# Substitutions in an antibody Fv against a GNAT acetyltransferase

The starting design is an antibody Fv that sits across helices and loops of a bacterial GNAT family acetyltransferase.

Target: MVPLSPFTISTDPARLDVAAVHRYLSEESYWARHIPYDTVARALANSLCFGAYAPDGRLAGFARVVTDRATFAWLCDVFVLPEFRGRGLSKQLVSTVLAHPDLQNLRRHLLATLDAHTLYQQHGYTPLKNTERWLEIAHPNPYPGP

Starting design: VH: QVQLQESGPGLVKPSETLSLTCTVSGFSLGFRSVHWVRQAPGKGLEWLGVIDSDEDTLYNTPFTSRLTISVDTSKNQFSLKLSSVTAADTAVYYCARYDLMGFSHWGQGTLVTVSS VL: EIVLTQSPDFQSVTPKEKVTITCRASQSVYKYLHWYQQKPDQSPKLLIKHATELLSGIPSRFSGSGSGTDFTLTINSLEAEDAATYYCQQTYSPILTFGQGTKLEIK

Predicted starting complex, target first:
């Protein structure tokens, strides 16, 4: 039996608290520290965004999917705000992403993580099988600090 | 420069709860996931479970009913509680950081003996 | 659960010899197999990650090979300080597992 979650997850852009997402990414995340507000706003506007909301309507967690909704999905910017941690919300977010109707039958779901591998592997993600097939142009430190 | 240090009582009575703390220092940004591993005397390594930065946990199958891993992020302290212990739970308990490099940072380990 | 089986369990070795330790996985772990050294009363020390990548500071006499299900740790010219127990470990599965260990002792 799966317990009933107090959180509501929505992809409605009108409901999304972009300022709260920016505040967390810029100030608390290890991967997007100092990201400008306008960059976050543009990224969210061009992604499928999952907001998780507490019963009082506050943003409790977030996930973002860069996707064409047909062949590929890149899961990124997954976080749970400190007040709401330890309640299974990360699992609920990832489950909701993978169950989303527009994200079925894709050729690839992809993500990158520093140390949360076991969370995502529980959902069927695996390490890359053939890393030599992947190439990148990387720009380290894209957001200068104050 | 990440450092991990386990602490807790060395002796626990059967049927009671084993309780350990892992203090982590040297983080440059935010906290990361922490794993617990144990090793019974003269035996191999056994992975117990993990807690991640969102405080989600995953426990190895034999321990799902007895193991609780938690964190106090304000103190960078991770806790392990193992209930209903028996002599089979006598071991050295390690906390370790997993990241892109595997388990490259381990605590020194603490021996817990389950005995009356 | 992915079971890792090491061979041998124990080996008595002479300095300067080439030593080979194997690890077989119950299913493919691709390259996600790692090797640790543990000396008595010490924490495990990561030697090799991703089957073949030697960590900084580990002597070049250590090497790893293999992929999929069959992996090998090689010590090309054993030193006395290499007497230890060696473990393989996989990270392909969310439930992480170790091999049972291979103890090397000096003759």

Numbering is sequential along each chain. Antibody residues carry VH or VL, and unprefixed residues belong to the target. CDR-H1 meets Tyr30, Arg33 and Asp115, CDR-H2 lies around Arg85 and Lys91, and CDR-H3 rests on Leu114 and His117. The VL loops cover residues from Gln121 to Thr131. All structures, and all verdicts on whether binding rises, falls or holds, are computed rather than measured.

## 1. VH position 32

With tyrosine in place of VH Arg32, the mutant scores below the starting design. Arginine lies against Asp115, whereas tyrosine only grazes it, and nearby hydrogen bonds rearrange. A positive charge probably suits this acidic neighbour better.

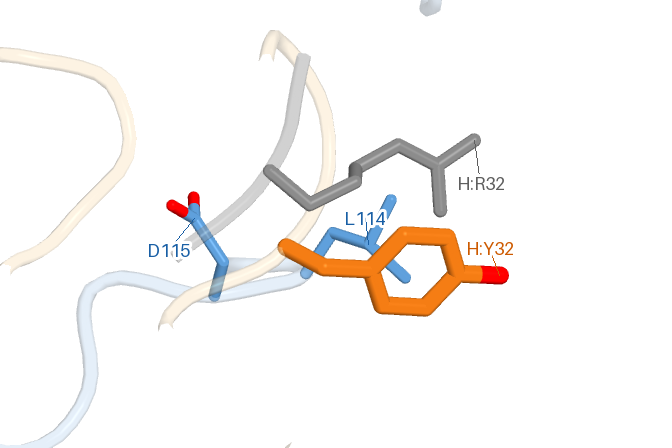
Tyrosine (orange) in place of VH Arg32 (gray), with target Leu114 and Asp115 (blue). Here and below, any dashes link polar atoms that lie close in one sampled model; the text follows the consensus of the predictions, so the two can differ.

## 2. VH position 55, VL positions 30 and 32

Aspartate in place of VH Glu55, lysine in place of VL Tyr30 and phenylalanine in place of VL Tyr32 together score far below the starting design. No reliable pose emerges. Possible costs include placing lysine beside Lys129 and losing VL Tyr32's hydrogen bond to the Leu128 backbone.

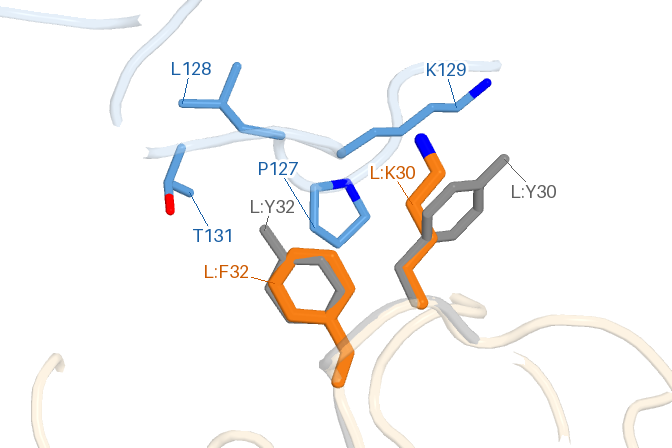
VL Lys30 and VL Phe32 overlaid on the earlier pose, near Pro127, Leu128 and Lys129.

## 3. VH position 52

Tyrosine in place of VH Asp52 scores above the starting design and becomes the current lead. The aspartate in CDR-H2 scarcely reaches Leu119. Tyrosine packs against Ala116 and Leu119 and hydrogen-bonds to Thr118, Gln122 and the Leu119 backbone. A ring tipped with a hydroxyl appears to suit this partly nonpolar, partly polar surface.

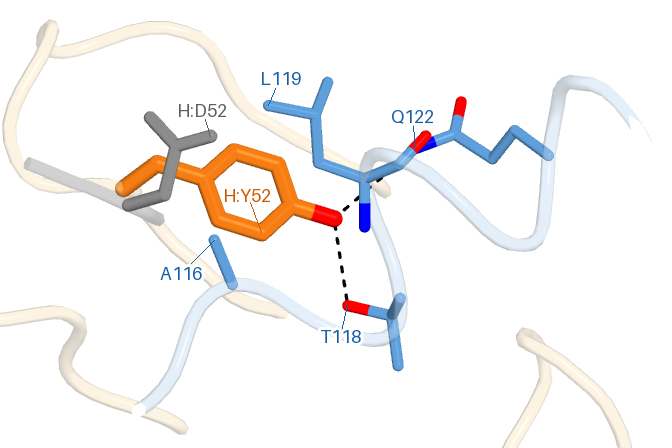
Tyrosine in place of VH Asp52, with Ala116, Thr118, Leu119 and Gln122.

## 4. VH positions 50, 52 and 58

This mutant has alanine in place of VH Val50, tryptophan in place of VH Tyr52 and tyrosine in place of VH Leu58, and scores far below the current lead. Tryptophan still packs, but trades tyrosine's hydrogen bonds for bonding to the Asp115 backbone. The lost hydroxyl may matter, although its effect is not isolated.

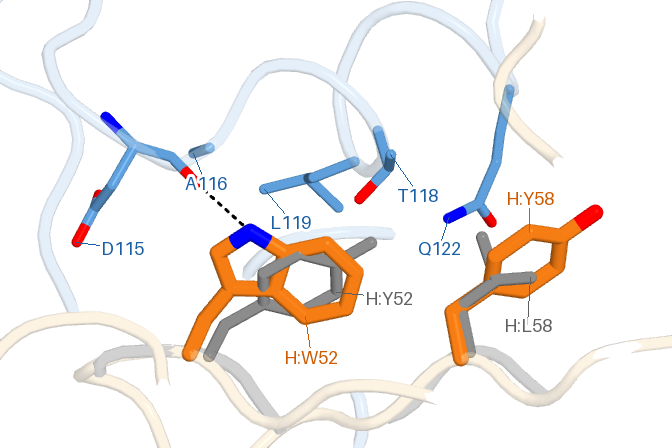
VH Trp52 and VH Tyr58, with Asp115, Thr118, Leu119 and Gln122.

## 5. VL position 94

Asparagine in place of VL Pro94 scores about level with the current lead and is not kept. Both residues lie against Thr118, Gln121 and Gln122, suggesting that this CDR-L3 contact does not require proline's rigidity.

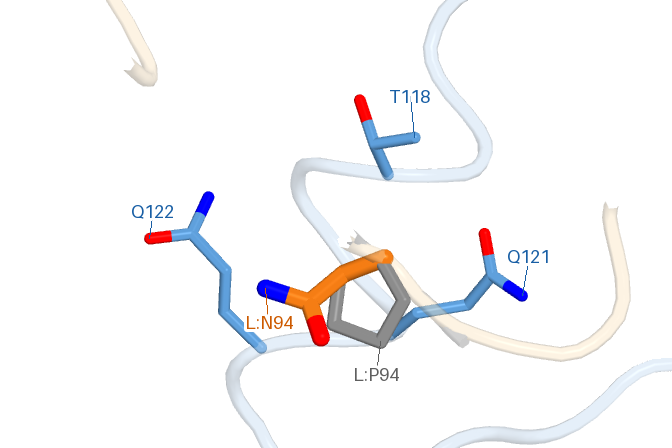
Asparagine in place of VL Pro94, with Thr118, Gln121 and Gln122.

## 6. VH position 53, VL positions 31 and 92

Given glutamine in place of VH Ser53, tyrosine in place of VL Lys31 and aspartate in place of VL Tyr92, the Fv scores far below the current lead. Its placement is uncertain. In the lead, VL Lys31 hydrogen-bonds to Thr131 and VL Tyr92 covers Thr126 and Pro127, packing that a small, charged aspartate is unlikely to reproduce.

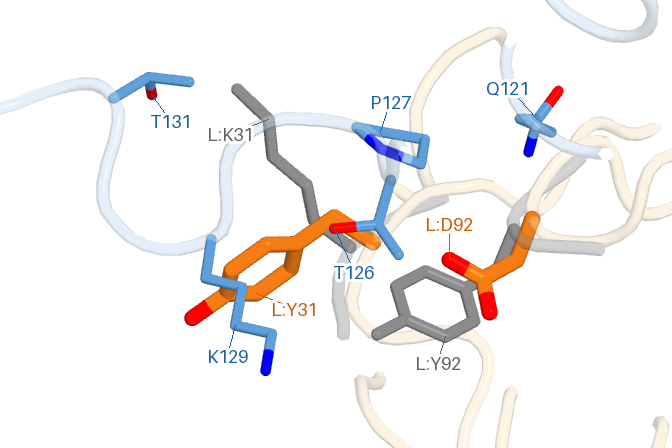
VL Asp92 and VL Tyr31, with Thr126, Pro127 and Thr131.

## 7. VH positions 33 and 98, VL position 92

Isoleucine in place of VH Ser33, arginine in place of VH Tyr98 and tryptophan in place of VL Tyr92 jointly score far below the current lead. Arginine and tryptophan preserve their predecessors' contacts, but isoleucine replaces serine's hydrogen bonds to Asp115 with packing alone. That loss is a plausible, unproven cause.

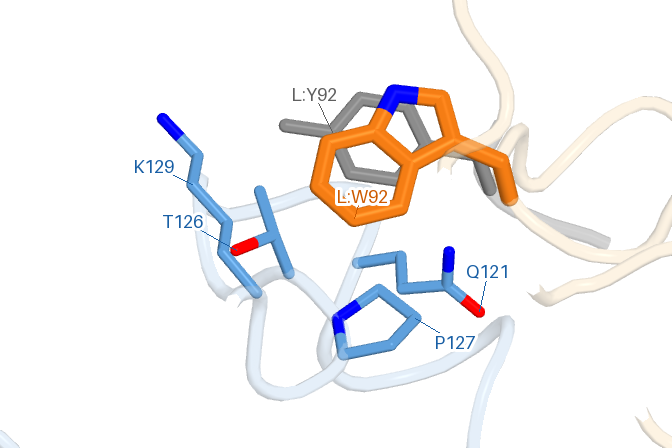
Tryptophan in place of VL Tyr92, with Gln121, Thr126, Pro127 and Lys129.

## 8. VL position 96

With serine in place of VL Leu96, the mutant scores far below the current lead. Leucine rests against Thr118, while serine makes no lasting target contact. Nonpolar bulk seems necessary to reach the helix from here.

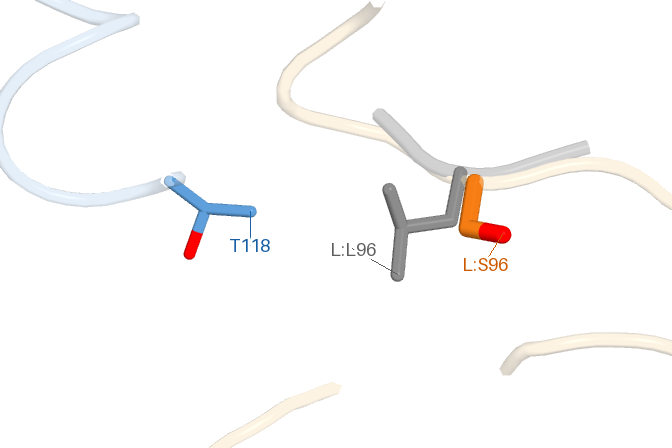
Serine in place of VL Leu96, with Thr118.

## 9. VL position 30

Aspartate in place of VL Tyr30 scores below the current lead. The CDR-L1 tyrosine packs against Lys129, which aspartate hardly reaches. An opposite charge apparently cannot replace a ring's contact with the long lysine side chain.

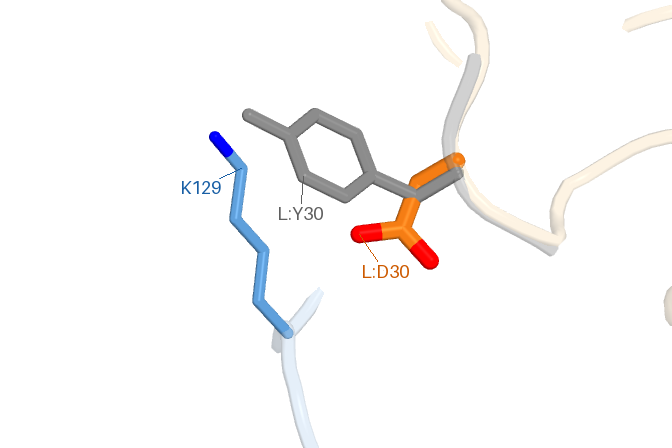
Aspartate in place of VL Tyr30, with Lys129.

## 10. VL position 91

The mutant with histidine in place of VL Thr91 scores far below the current lead. Threonine hydrogen-bonds to Gln121 through its backbone. Histidine also bonds to Gln121 and adds packing against His117 and Thr118, but VH Tyr98 loses His117 and VH Leu100 loses its backbone bond to Leu114. The larger ring may crowd CDR-H3.

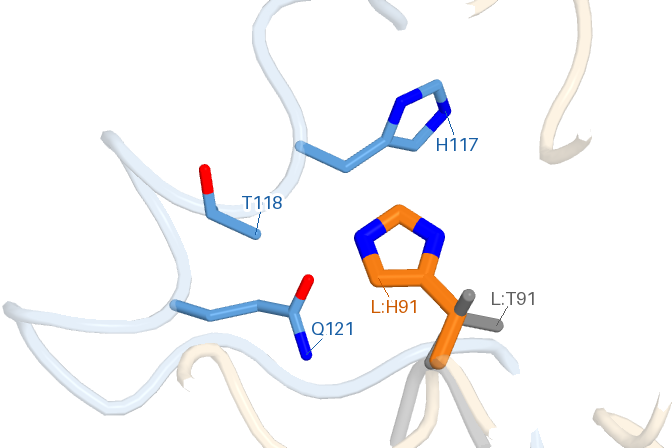
Histidine in place of VL Thr91, with His117, Thr118 and Gln121.

## 11. VH position 101, VL position 92

Tyrosine in place of VH Met101, paired with phenylalanine in place of VL Tyr92, scores far below the current lead. The complex cannot be modelled confidently. Phenylalanine retains a ring for Thr126 and Pro127, so suspicion falls tentatively on losing the flexible methionine that fits against His117 and Pro127.

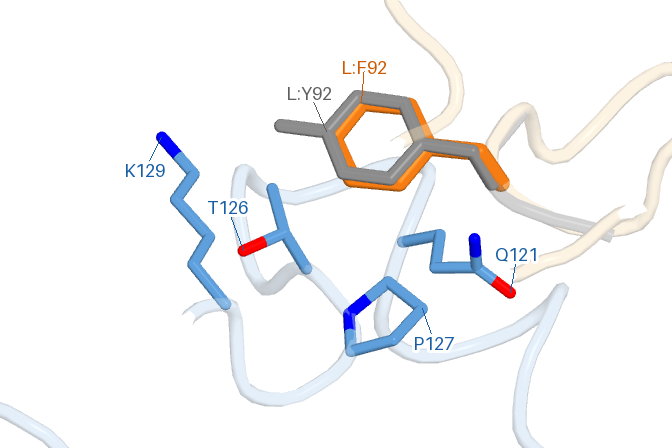
Phenylalanine in place of VL Tyr92, with Gln121, Thr126 and Pro127.

## 12. VH position 58

Isoleucine in place of VH Leu58 scores far below the current lead. It keeps the Gln122 contact and adds Leu119, but hydrogen bonds disappear between VH Tyr52 and Gln122 and between VH Asp56 and the Arg87 backbone. Branching nearer the backbone may disturb these CDR-H2 neighbours.

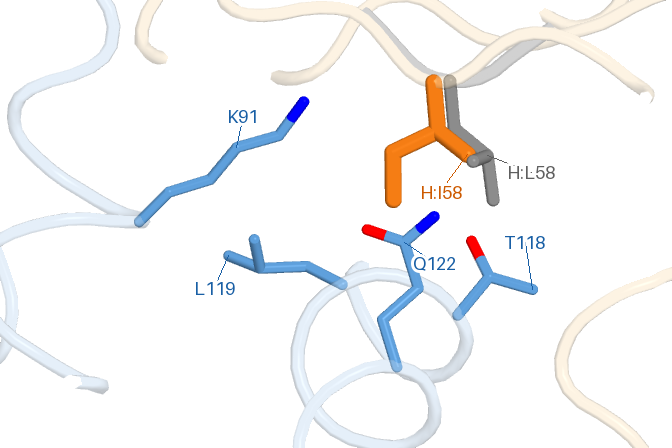
Isoleucine in place of VH Leu58, with Leu119 and Gln122.

## 13. VH position 99, VL position 94

With leucine in place of VH Asp99 and alanine in place of VL Pro94, the mutant scores above the current lead, and both substitutions are carried forward. Each position keeps its partners, so contacts do not explain the gain. Leucine may suit nonpolar Leu114 better than aspartate does, but neither substitution is tested alone.

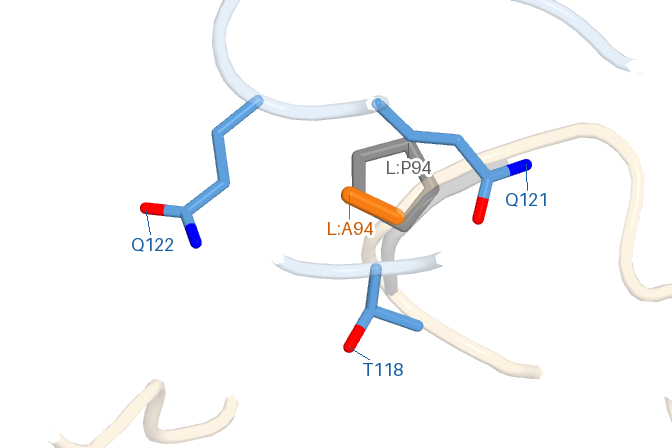
Alanine in place of VL Pro94, with Thr118, Gln121 and Gln122.

## 14. VH position 56, VL position 93

Valine in place of VH Asp56 and threonine in place of VL Ser93 together score far below the current lead. The pose shifts, and neither new residue holds a target contact. Serine only brushes Gln121, so the likelier cost is losing aspartate's hydrogen bonds to the Arg87 and Gly88 backbone, which valine's side chain cannot make.

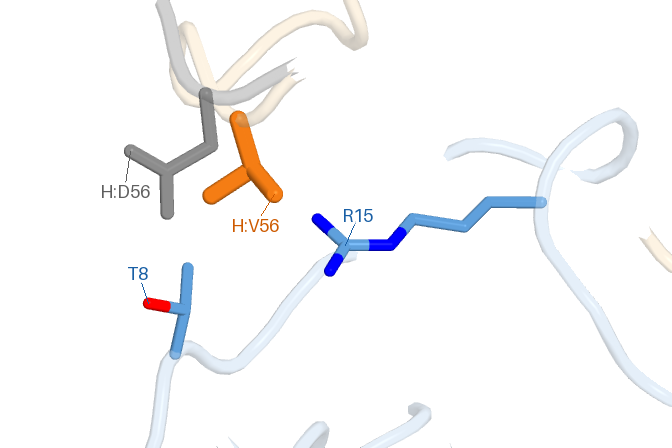
Valine in place of VH Asp56, with the earlier binder overlaid on the new pose and target Thr8 and Arg15 drawn.

## 15. VL position 94

Tyrosine in place of VL Ala94 scores roughly even with the current lead, so alanine stays. Despite its size, the ring meets the same Thr118, Gln121 and Gln122, suggesting a tolerant position.

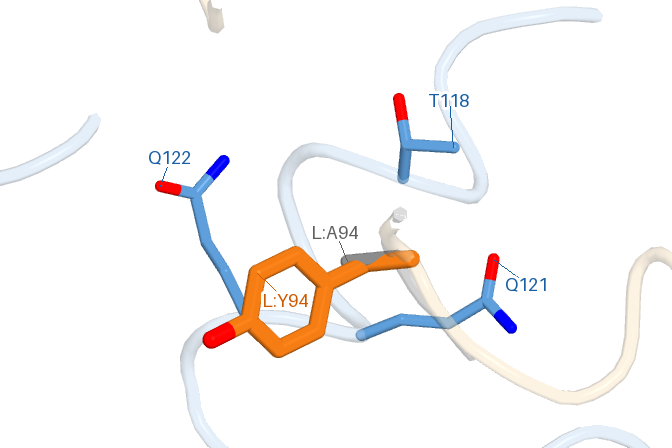
Tyrosine in place of VL Ala94, with Thr118, Gln121 and Gln122.

## 16. VH positions 50, 58 and 101

A mutant combining leucine in place of VH Val50, tyrosine in place of VH Leu58 and aspartate in place of VH Met101 scores far below the current lead. Without a dependable pose, the cause remains open. One candidate is the short, charged side chain where methionine had covered His117 and Pro127.

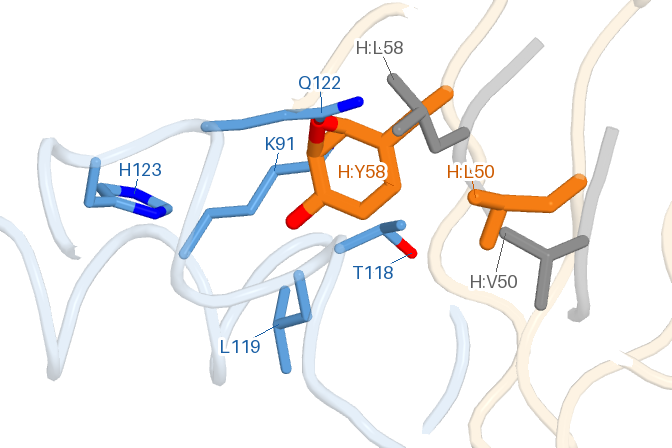
VH Leu50 and VH Tyr58, with Thr118, Leu119 and Gln122.

## 17. VH positions 29, 58 and 100

Arginine in place of VH Leu29, phenylalanine in place of VH Leu58 and aspartate in place of VH Leu100 together score above the current lead, and all are kept. VH Leu29 has no stable contact in the lead, whereas arginine hydrogen-bonds to the Glu27 backbone and lies against Arg33, despite their like charges. Phenylalanine maintains the Gln122 contact. Aspartate keeps the backbone bond to Leu114 but gives up packing there. The new hydrogen bond may help, though credit cannot be divided.

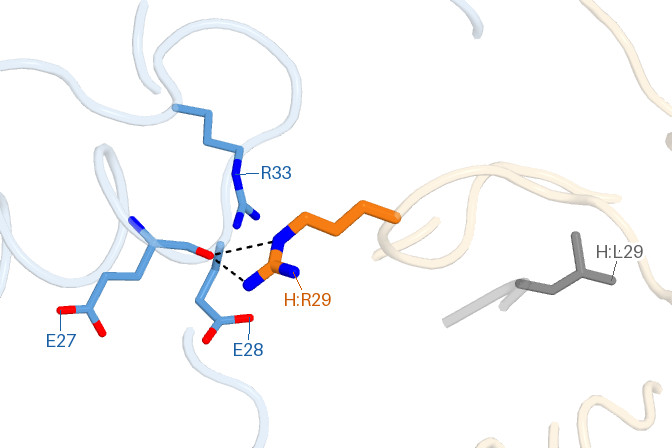
Arginine in place of VH Leu29 near Glu27, Glu28 and Arg33, with the earlier binder overlaid on the new pose.

## What the target wants

Mutant 17 is the best design overall and scores far above the start, with a confidently predicted interface. It carries VH Arg29, VH Tyr52, VH Phe58, VH Leu99, VH Asp100 and VL Ala94.

Final design: VH: QVQLQESGPGLVKPSETLSLTCTVSGFSRGFRSVHWVRQAPGKGLEWLGVIYSDEDTFYNTPFTSRLTISVDTSKNQFSLKLSSVTAADTAVYYCARYLDMGFSHWGQGTLVTVSS VL: EIVLTQSPDFQSVTPKEKVTITCRASQSVYKYLHWYQQKPDQSPKLLIKHATELLSGIPSRFSGSGSGTDFTLTINSLEAEDAATYYCQQTYSAILTFGQGTKLEIK

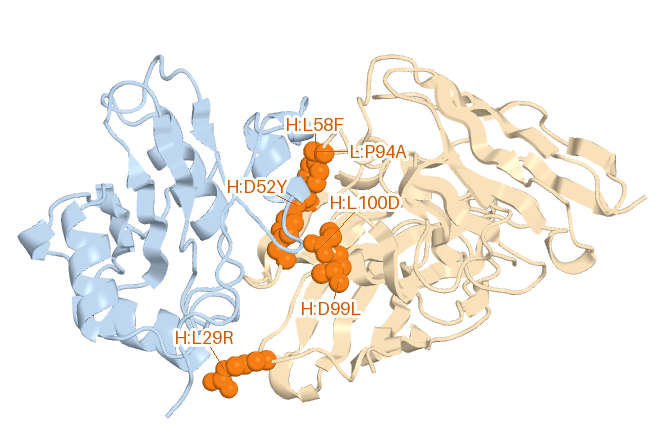
The final complex, with the target pale blue, the binder pale orange and substituted side chains as orange spheres.

Single substitutions give the clearest guidance. The predictions favor tyrosine at VH 52 for packing and hydrogen bonding around Leu119, leucine at VL 96 against Thr118, tyrosine at VL 30 against Lys129, and arginine at VH 32 near Asp115.

More tentatively, combined substitutions point to small hydrogen-bonding residues at VH 33 and VH 56, facing Asp115 and the Arg87 loop. They also support leucine at VH 99, methionine at VH 101 and arginine at VH 29. VL 94 accepts varied side chains.

The predictions disfavor shortening the packing residues at VL 30 and VL 96 to small polar ones. They also disfavor histidine at VL 91 and isoleucine at VH 58, both of which gain contacts while their neighbours lose hydrogen bonds.